The target is acyl carrier protein from Bacillota.

Target sequence: MEFEVLKEAIAKILQVYETEIEEDSTFSGDLCADSIDMVQILKYVEEKLDIRIDDADLEQVVTVKDAAELIKAVKEKP

Starting nanobody, numbered sequentially rather than by an antibody scheme: QVQLQESGGGLVQAGGSLRLSCAASGSVSDVTFYGWYRQAPGKQREFVAISASSGGTYAGSVKGRFTISRDNAKNTVYLQMNSLEPEDTAVYYCNVLSSLDLYWGQGTQVTVSA

All structures and binding outcomes here are computer predictions, not measurements.

## Mutant 1: S54→Q, N95→Y, L100→K

With S54→Q, N95→Y and L100→K, predicted affinity rises over the starting design. In CDR3, Y95 packs against target Q40, which the asparagine only grazed. K100 trades leucine's packing on target K12 for a backbone hydrogen bond and adds a salt bridge to target E8, though it sits near the target's positive K48. In CDR2, Q54 drops serine's hydrogen bonds to target K43 and E47, but still bonds to target R52 and now rests against it.

Elsewhere, binder R45 gains salt bridges to target D34 and D37, while target Q40 picks up binder L102 and loses its hydrogen bond to binder Y37. No single mutation can take the credit, and all three carry forward as the baseline.

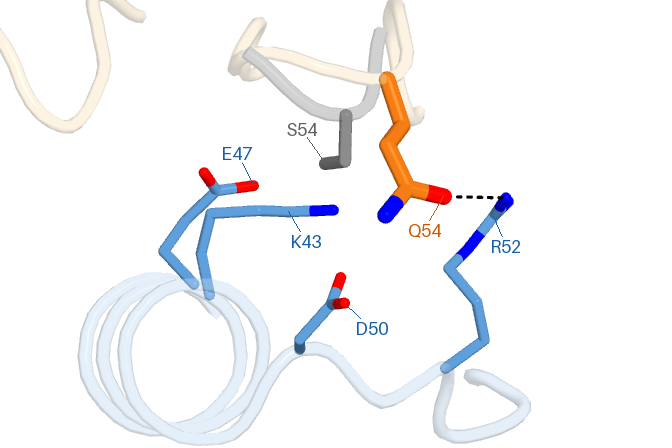
S54→Q beside target K43, E47, D50 and R52, with the old side chain gray, the new one orange and target residues blue. These views use one predicted model apiece and draw its polar contacts as dashes; the description keeps to bonds found in a majority of the models.

## Mutant 2: F33→W, T57→A, Y95→W

Upon F33→W, T57→A and Y95→W, the complex is predicted to form far less readily. In the baseline, binder F33 (CDR1) and Y95 both lean on target Q40, and binder T57 (CDR2) hydrogen-bonds to target K43. Two tryptophans may crowd the same spot, and alanine has no hydroxyl to offer, but the mutant yields no reliable binding arrangement to check. The baseline stays.

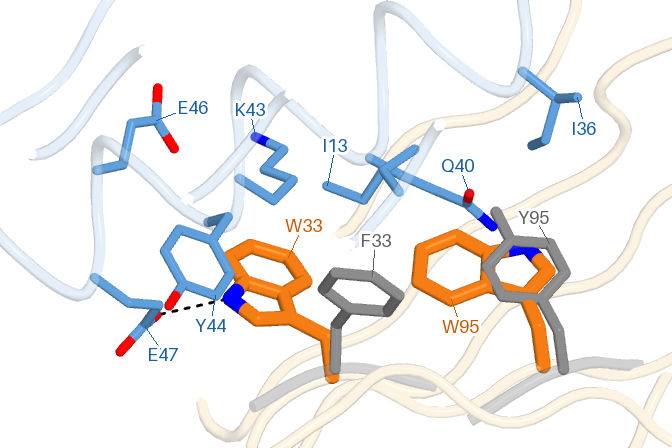
F33→W and Y95→W among target I36, Q40, K43 and Y44.

## Mutant 3: D30→S, Y95→N, K100→F

The D30→S, Y95→N, K100→F mutant is expected to engage the target less strongly than the baseline, and is dropped. N95 again only brushes target Q40, and F100 loses the salt bridge to target E8 and the backbone bond to target K12. Binder Y37 recovers its hydrogen bond, but binder R45 loses target D37 and binder L102 leaves target Q40. Position 30 in CDR1 has no stable contact either way, so the CDR3 mutations are the likelier cause.

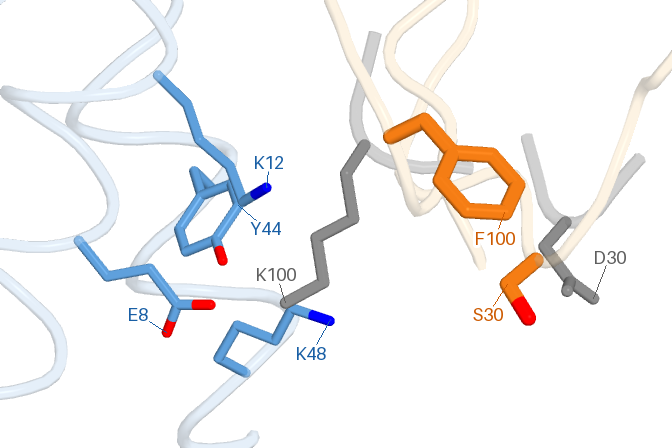
K100→F and D30→S, with target E8, K12, Y44 and K48.

## Mutant 4: T32→G, D101→S

Introduced into the baseline, T32→G and D101→S produce a large loss in predicted binding, and neither is kept. Glycine removes the CDR1 side chain that lay against target E47 and may loosen the loop. Binder D101 has no lasting target contact, so contacts cannot explain any part it plays.

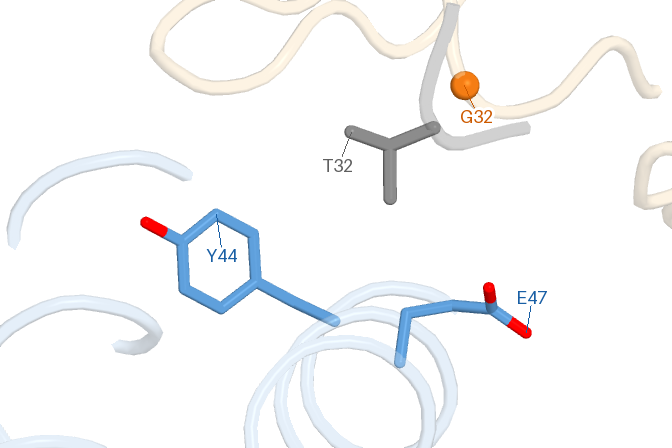
T32→G overlaid on the baseline's pose, near target Y44 and E47.

## Mutant 5: A52→V, S53→T, Q54→N

For A52→V, S53→T and Q54→N together, computed affinity falls sharply. In the baseline's CDR2, A52 nestles against target K43 and E47, S53 hydrogen-bonds to that glutamate, and Q54 reaches target R52. The swaps look mild, but added branching and a shorter amide could spoil this fit. No credible complex emerges, and the baseline holds.

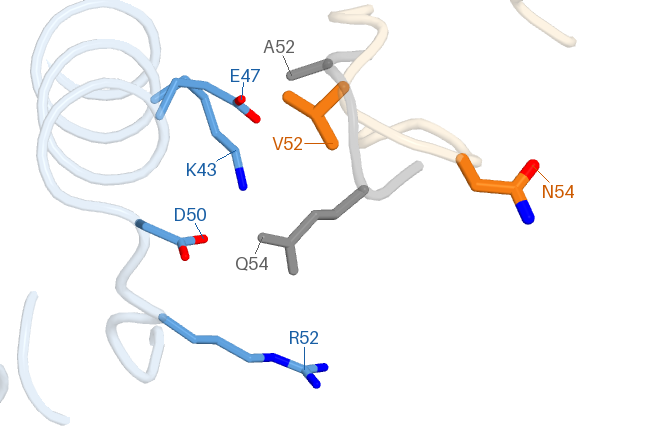
A52→V and Q54→N beside target K43, E47, D50 and R52.

## Mutant 6: L97→Y, D101→S, L102→D

After L97→Y, D101→S and L102→D, the modelled complex forms much less readily. In the baseline, which is retained, binder L97 packs against target K12 and Y44, and binder L102 against target Q40. Burying a hydroxyl and a charge where these CDR3 leucines sat may be costly, since both must shed water.

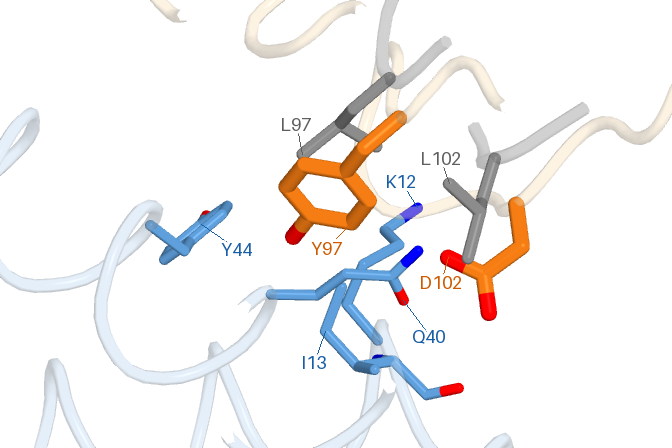
L97→Y and L102→D overlaid on the baseline's pose, with target K12, I13, Q40 and Y44.

## Mutant 7: S53→D, K100→Y, L102→P

The S53→D, K100→Y, L102→P mutant is predicted to engage the target far more weakly, and is set aside. Each mutation is suspect. Aspartate could repel target E47, serine's hydrogen-bond partner. Tyrosine cannot form a salt bridge with target E8, and proline may distort CDR3 where leucine met target Q40.

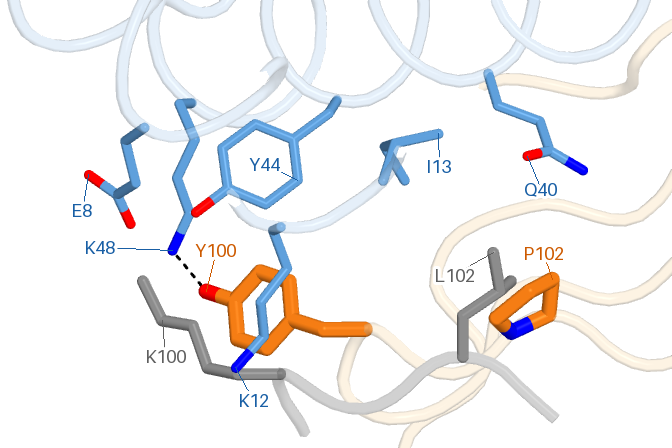
K100→Y and L102→P near target E8, K12, Q40 and K48.

## Mutant 8: Q54→A, L97→M, L102→G

Together, Q54→A, L97→M and L102→G produce a steep loss in computed binding, so the baseline stands. Alanine removes the amide that bonded to target R52, and glycine removes the side chain touching target Q40. Methionine remains greasy but is more flexible than the leucine against target K12 and Y44. Lost packing is a plausible cause.

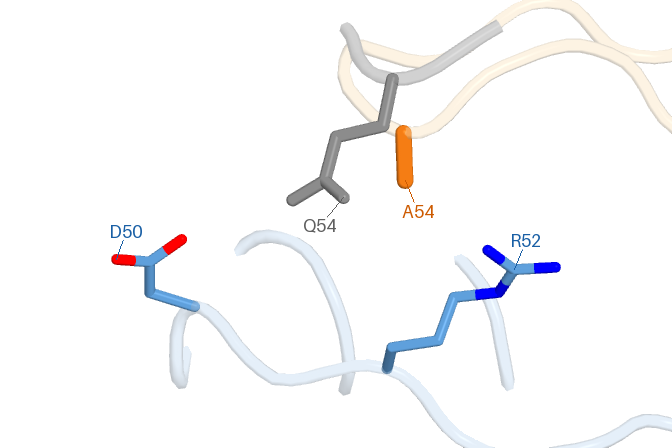
Q54→A beside target D50 and R52.

## Mutant 9: F33→I, L97→R, D101→E

With F33→I, L97→R and D101→E, predicted affinity drops far below the baseline, and none carries forward. Isoleucine lacks the flat ring that lay against target Q40 and K43, while arginine brings positive charge toward target K12. Either seems more disruptive than lengthening binder D101, which makes no consistent contact.

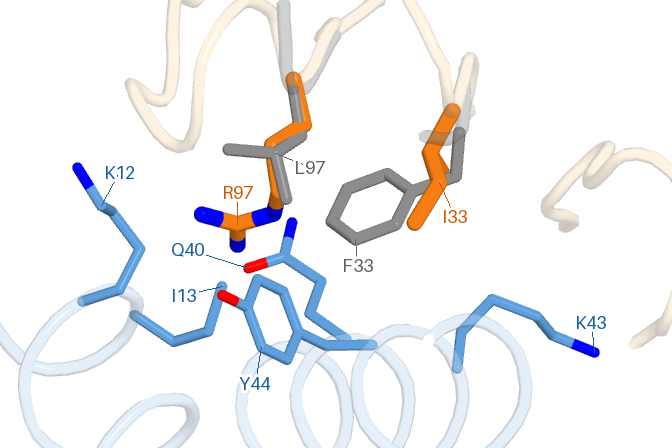
L97→R and F33→I overlaid on the baseline's pose, with target K12, Q40, K43 and Y44.

## Mutant 10: Y95→N, L102→P

Upon Y95→N and L102→P, the complex is expected to form far less readily. Both original side chains press on target Q40, so this pair probably strips CDR3's support there, and proline may also bend the loop. The mutant cannot be placed with confidence, and the baseline is unchanged.

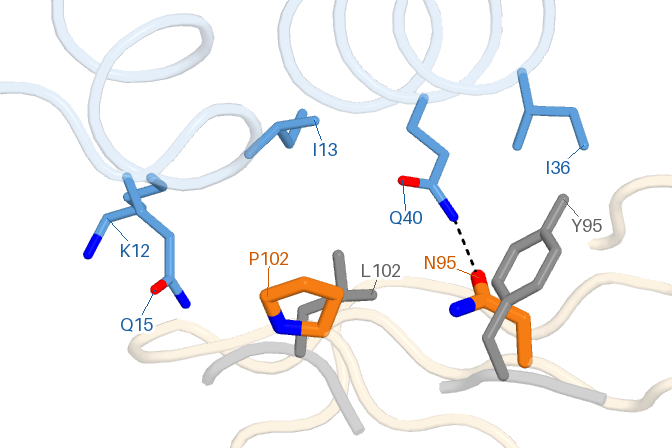
Y95→N and L102→P among target K12, I13, Q15, I36 and Q40.

## Mutant 11: I50→V, Y95→F, L97→Q

The I50→V, Y95→F, L97→Q mutant is modelled as engaging the target much less strongly, and is discarded. Valine shortens a CDR2 side chain spanning target V39, Q40 and K43, and glutamine makes the contact with target K12 and Y44 polar. Phenylalanine keeps the ring at binder position 95, and any cost of losing the hydroxyl cannot be separated out.

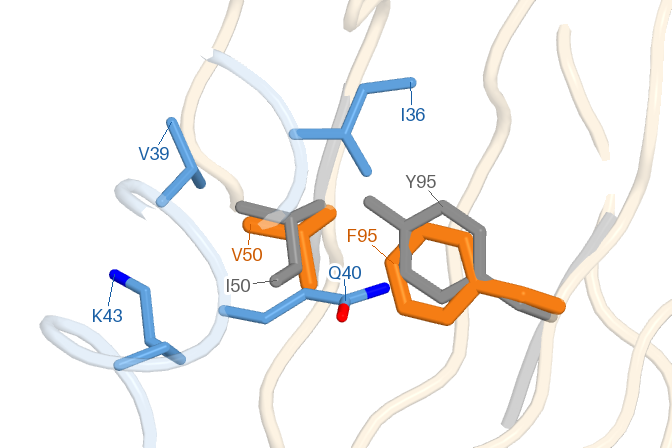
I50→V and Y95→F overlaid on the baseline's pose, with target I36, V39, Q40 and K43.

## Mutant 12: Y95→L, K100→W

Introduced into the baseline, Y95→L and K100→W produce a large predicted loss in binding. Leucine replaces the ring on target Q40, and bulky, neutral tryptophan cannot pair with target E8 as lysine did. Either could be responsible, and neither is kept.

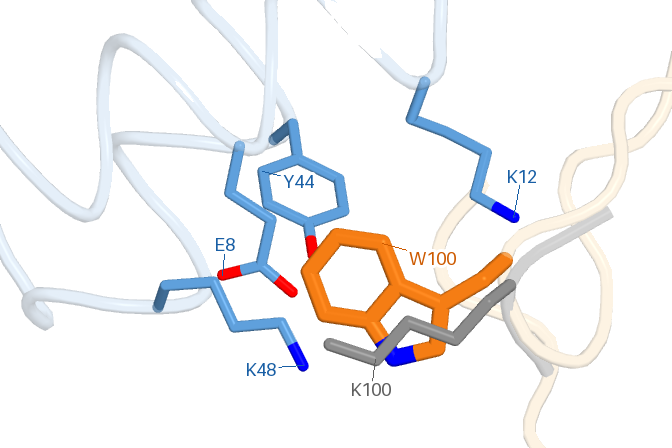
K100→W overlaid on the baseline's pose, near target E8, K12, Y44 and K48.

## Mutant 13: A52→F, K100→Q

For the A52→F, K100→Q mutant, computed affinity falls steeply, leaving the baseline in place. Phenylalanine may be too big for alanine's spot against target K43 and E47. Glutamine also gives up the charge that paired with target E8, and with no dependable structure the cause stays open.

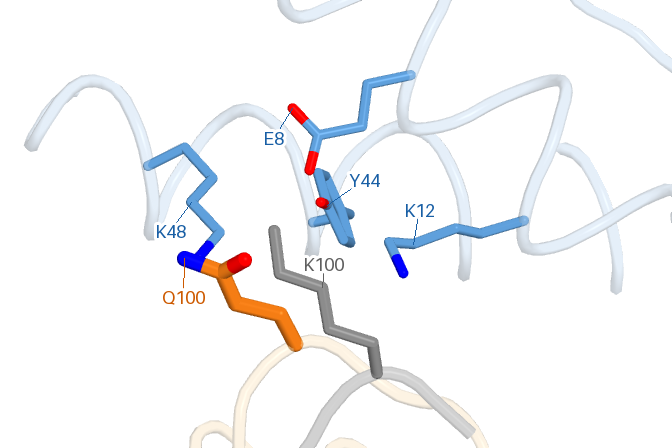
K100→Q near target E8, K12, Y44 and K48.

## Mutant 14: L97→F, K100→R

Upon L97→F and K100→R, the complex is predicted to form more readily, and this becomes the baseline. F97 keeps leucine's partners, target K12 and Y44, and binder F33 now meets that tyrosine too. R100 loses lysine's salt bridge and backbone bond and sits near the like-charged target K12, while binder Q54 stops packing against target R52. Given those losses, aromatic packing around target Y44 is the likelier source of the gain, though F97 is not tested alone.

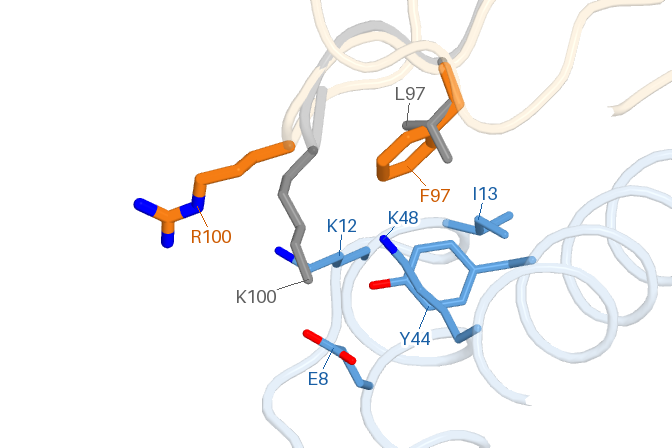
L97→F and K100→R with target E8, K12, I13, Y44 and K48.

## Mutant 15: F33→Y, R100→Y

The F33→Y, R100→Y mutant is expected to engage the target far less strongly than the new baseline, and is dropped. Binder F33 sits among target I13, Q40, K43 and Y44, where an extra hydroxyl may not fit. Removing R100 should ease repulsion from target K12, so the old contacts point tentatively to position 33.

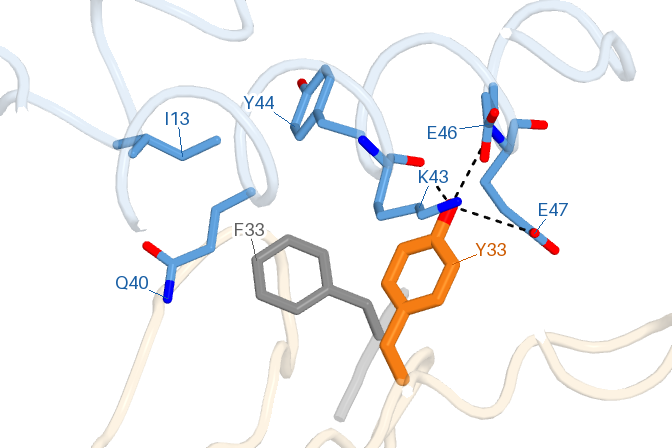
F33→Y among target I13, Q40, K43 and Y44.

## Mutant 16: A52→N

Introduced into the baseline, A52→N produces a gain in predicted binding, and is kept. Alanine simply rested against target K43 and E47. Asparagine still packs against that lysine and adds hydrogen bonds to its backbone and to target E46. Binder Q54 also settles against target E46, D50 and I51, although binder L102 leaves target Q40. This mutation acts alone, so it earns the credit, probably because a compact amide reaches polar partners without crowding the loop.

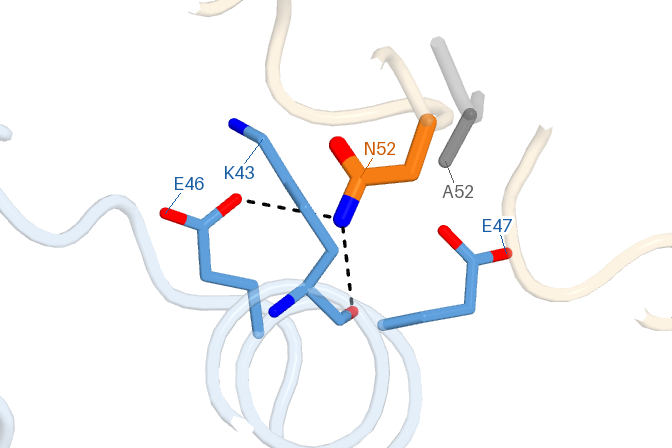
A52→N beside target K43, E46 and E47.

## What this target wants

The best design is mutant 16, carrying A52→N, S54→Q, N95→Y, L97→F and L100→R. Its predicted binding is far better than the start's, though the modelled interface is only moderately confident.

Final sequence: QVQLQESGGGLVQAGGSLRLSCAASGSVSDVTFYGWYRQAPGKQREFVAISNSQGGTYAGSVKGRFTISRDNAKNTVYLQMNSLEPEDTAVYYCYVFSSRDLYWGQGTQVTVSA

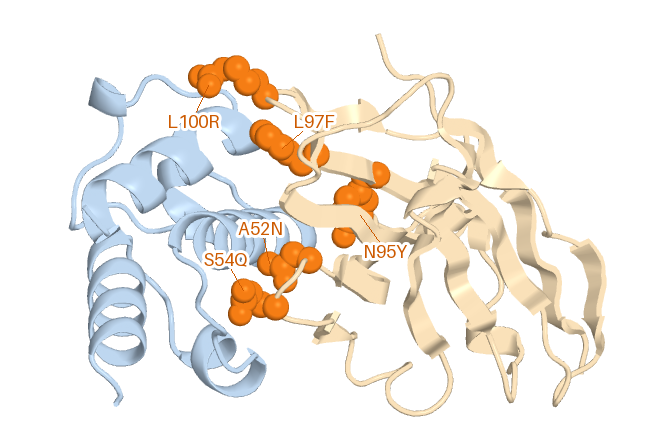
The final complex, with the target pale blue, the binder pale orange and side chains that differ from the start as orange spheres.

The predictions favor nonpolar and aromatic packing along the target's helical face from I36 to Y44. Binder F33 and F97 share target Y44, binder Y95 covers target I36 and Q40, and binder Y37, F47 and I50 extend the patch over target I36 and V39.

Around that patch, they favor polar partners. In CDR2, N52, S53, Q54 and T57 hydrogen-bond across target K43, E46, E47, D50 and R52, helped by backbone bonds from binder G55 and G56. In the framework, positive R45 pairs with target D34 and D37, and binder K63 with target D55. The salt bridge from binder position 100 appears dispensable, although every improved design has lysine or arginine there.

Predicted binding suffers in mutants that replace binder F33, Y95 or L102, put valine or phenylalanine at binder position 52, or add polar groups at 97. Those mutations always come with others, so treat them as cautions rather than individual verdicts.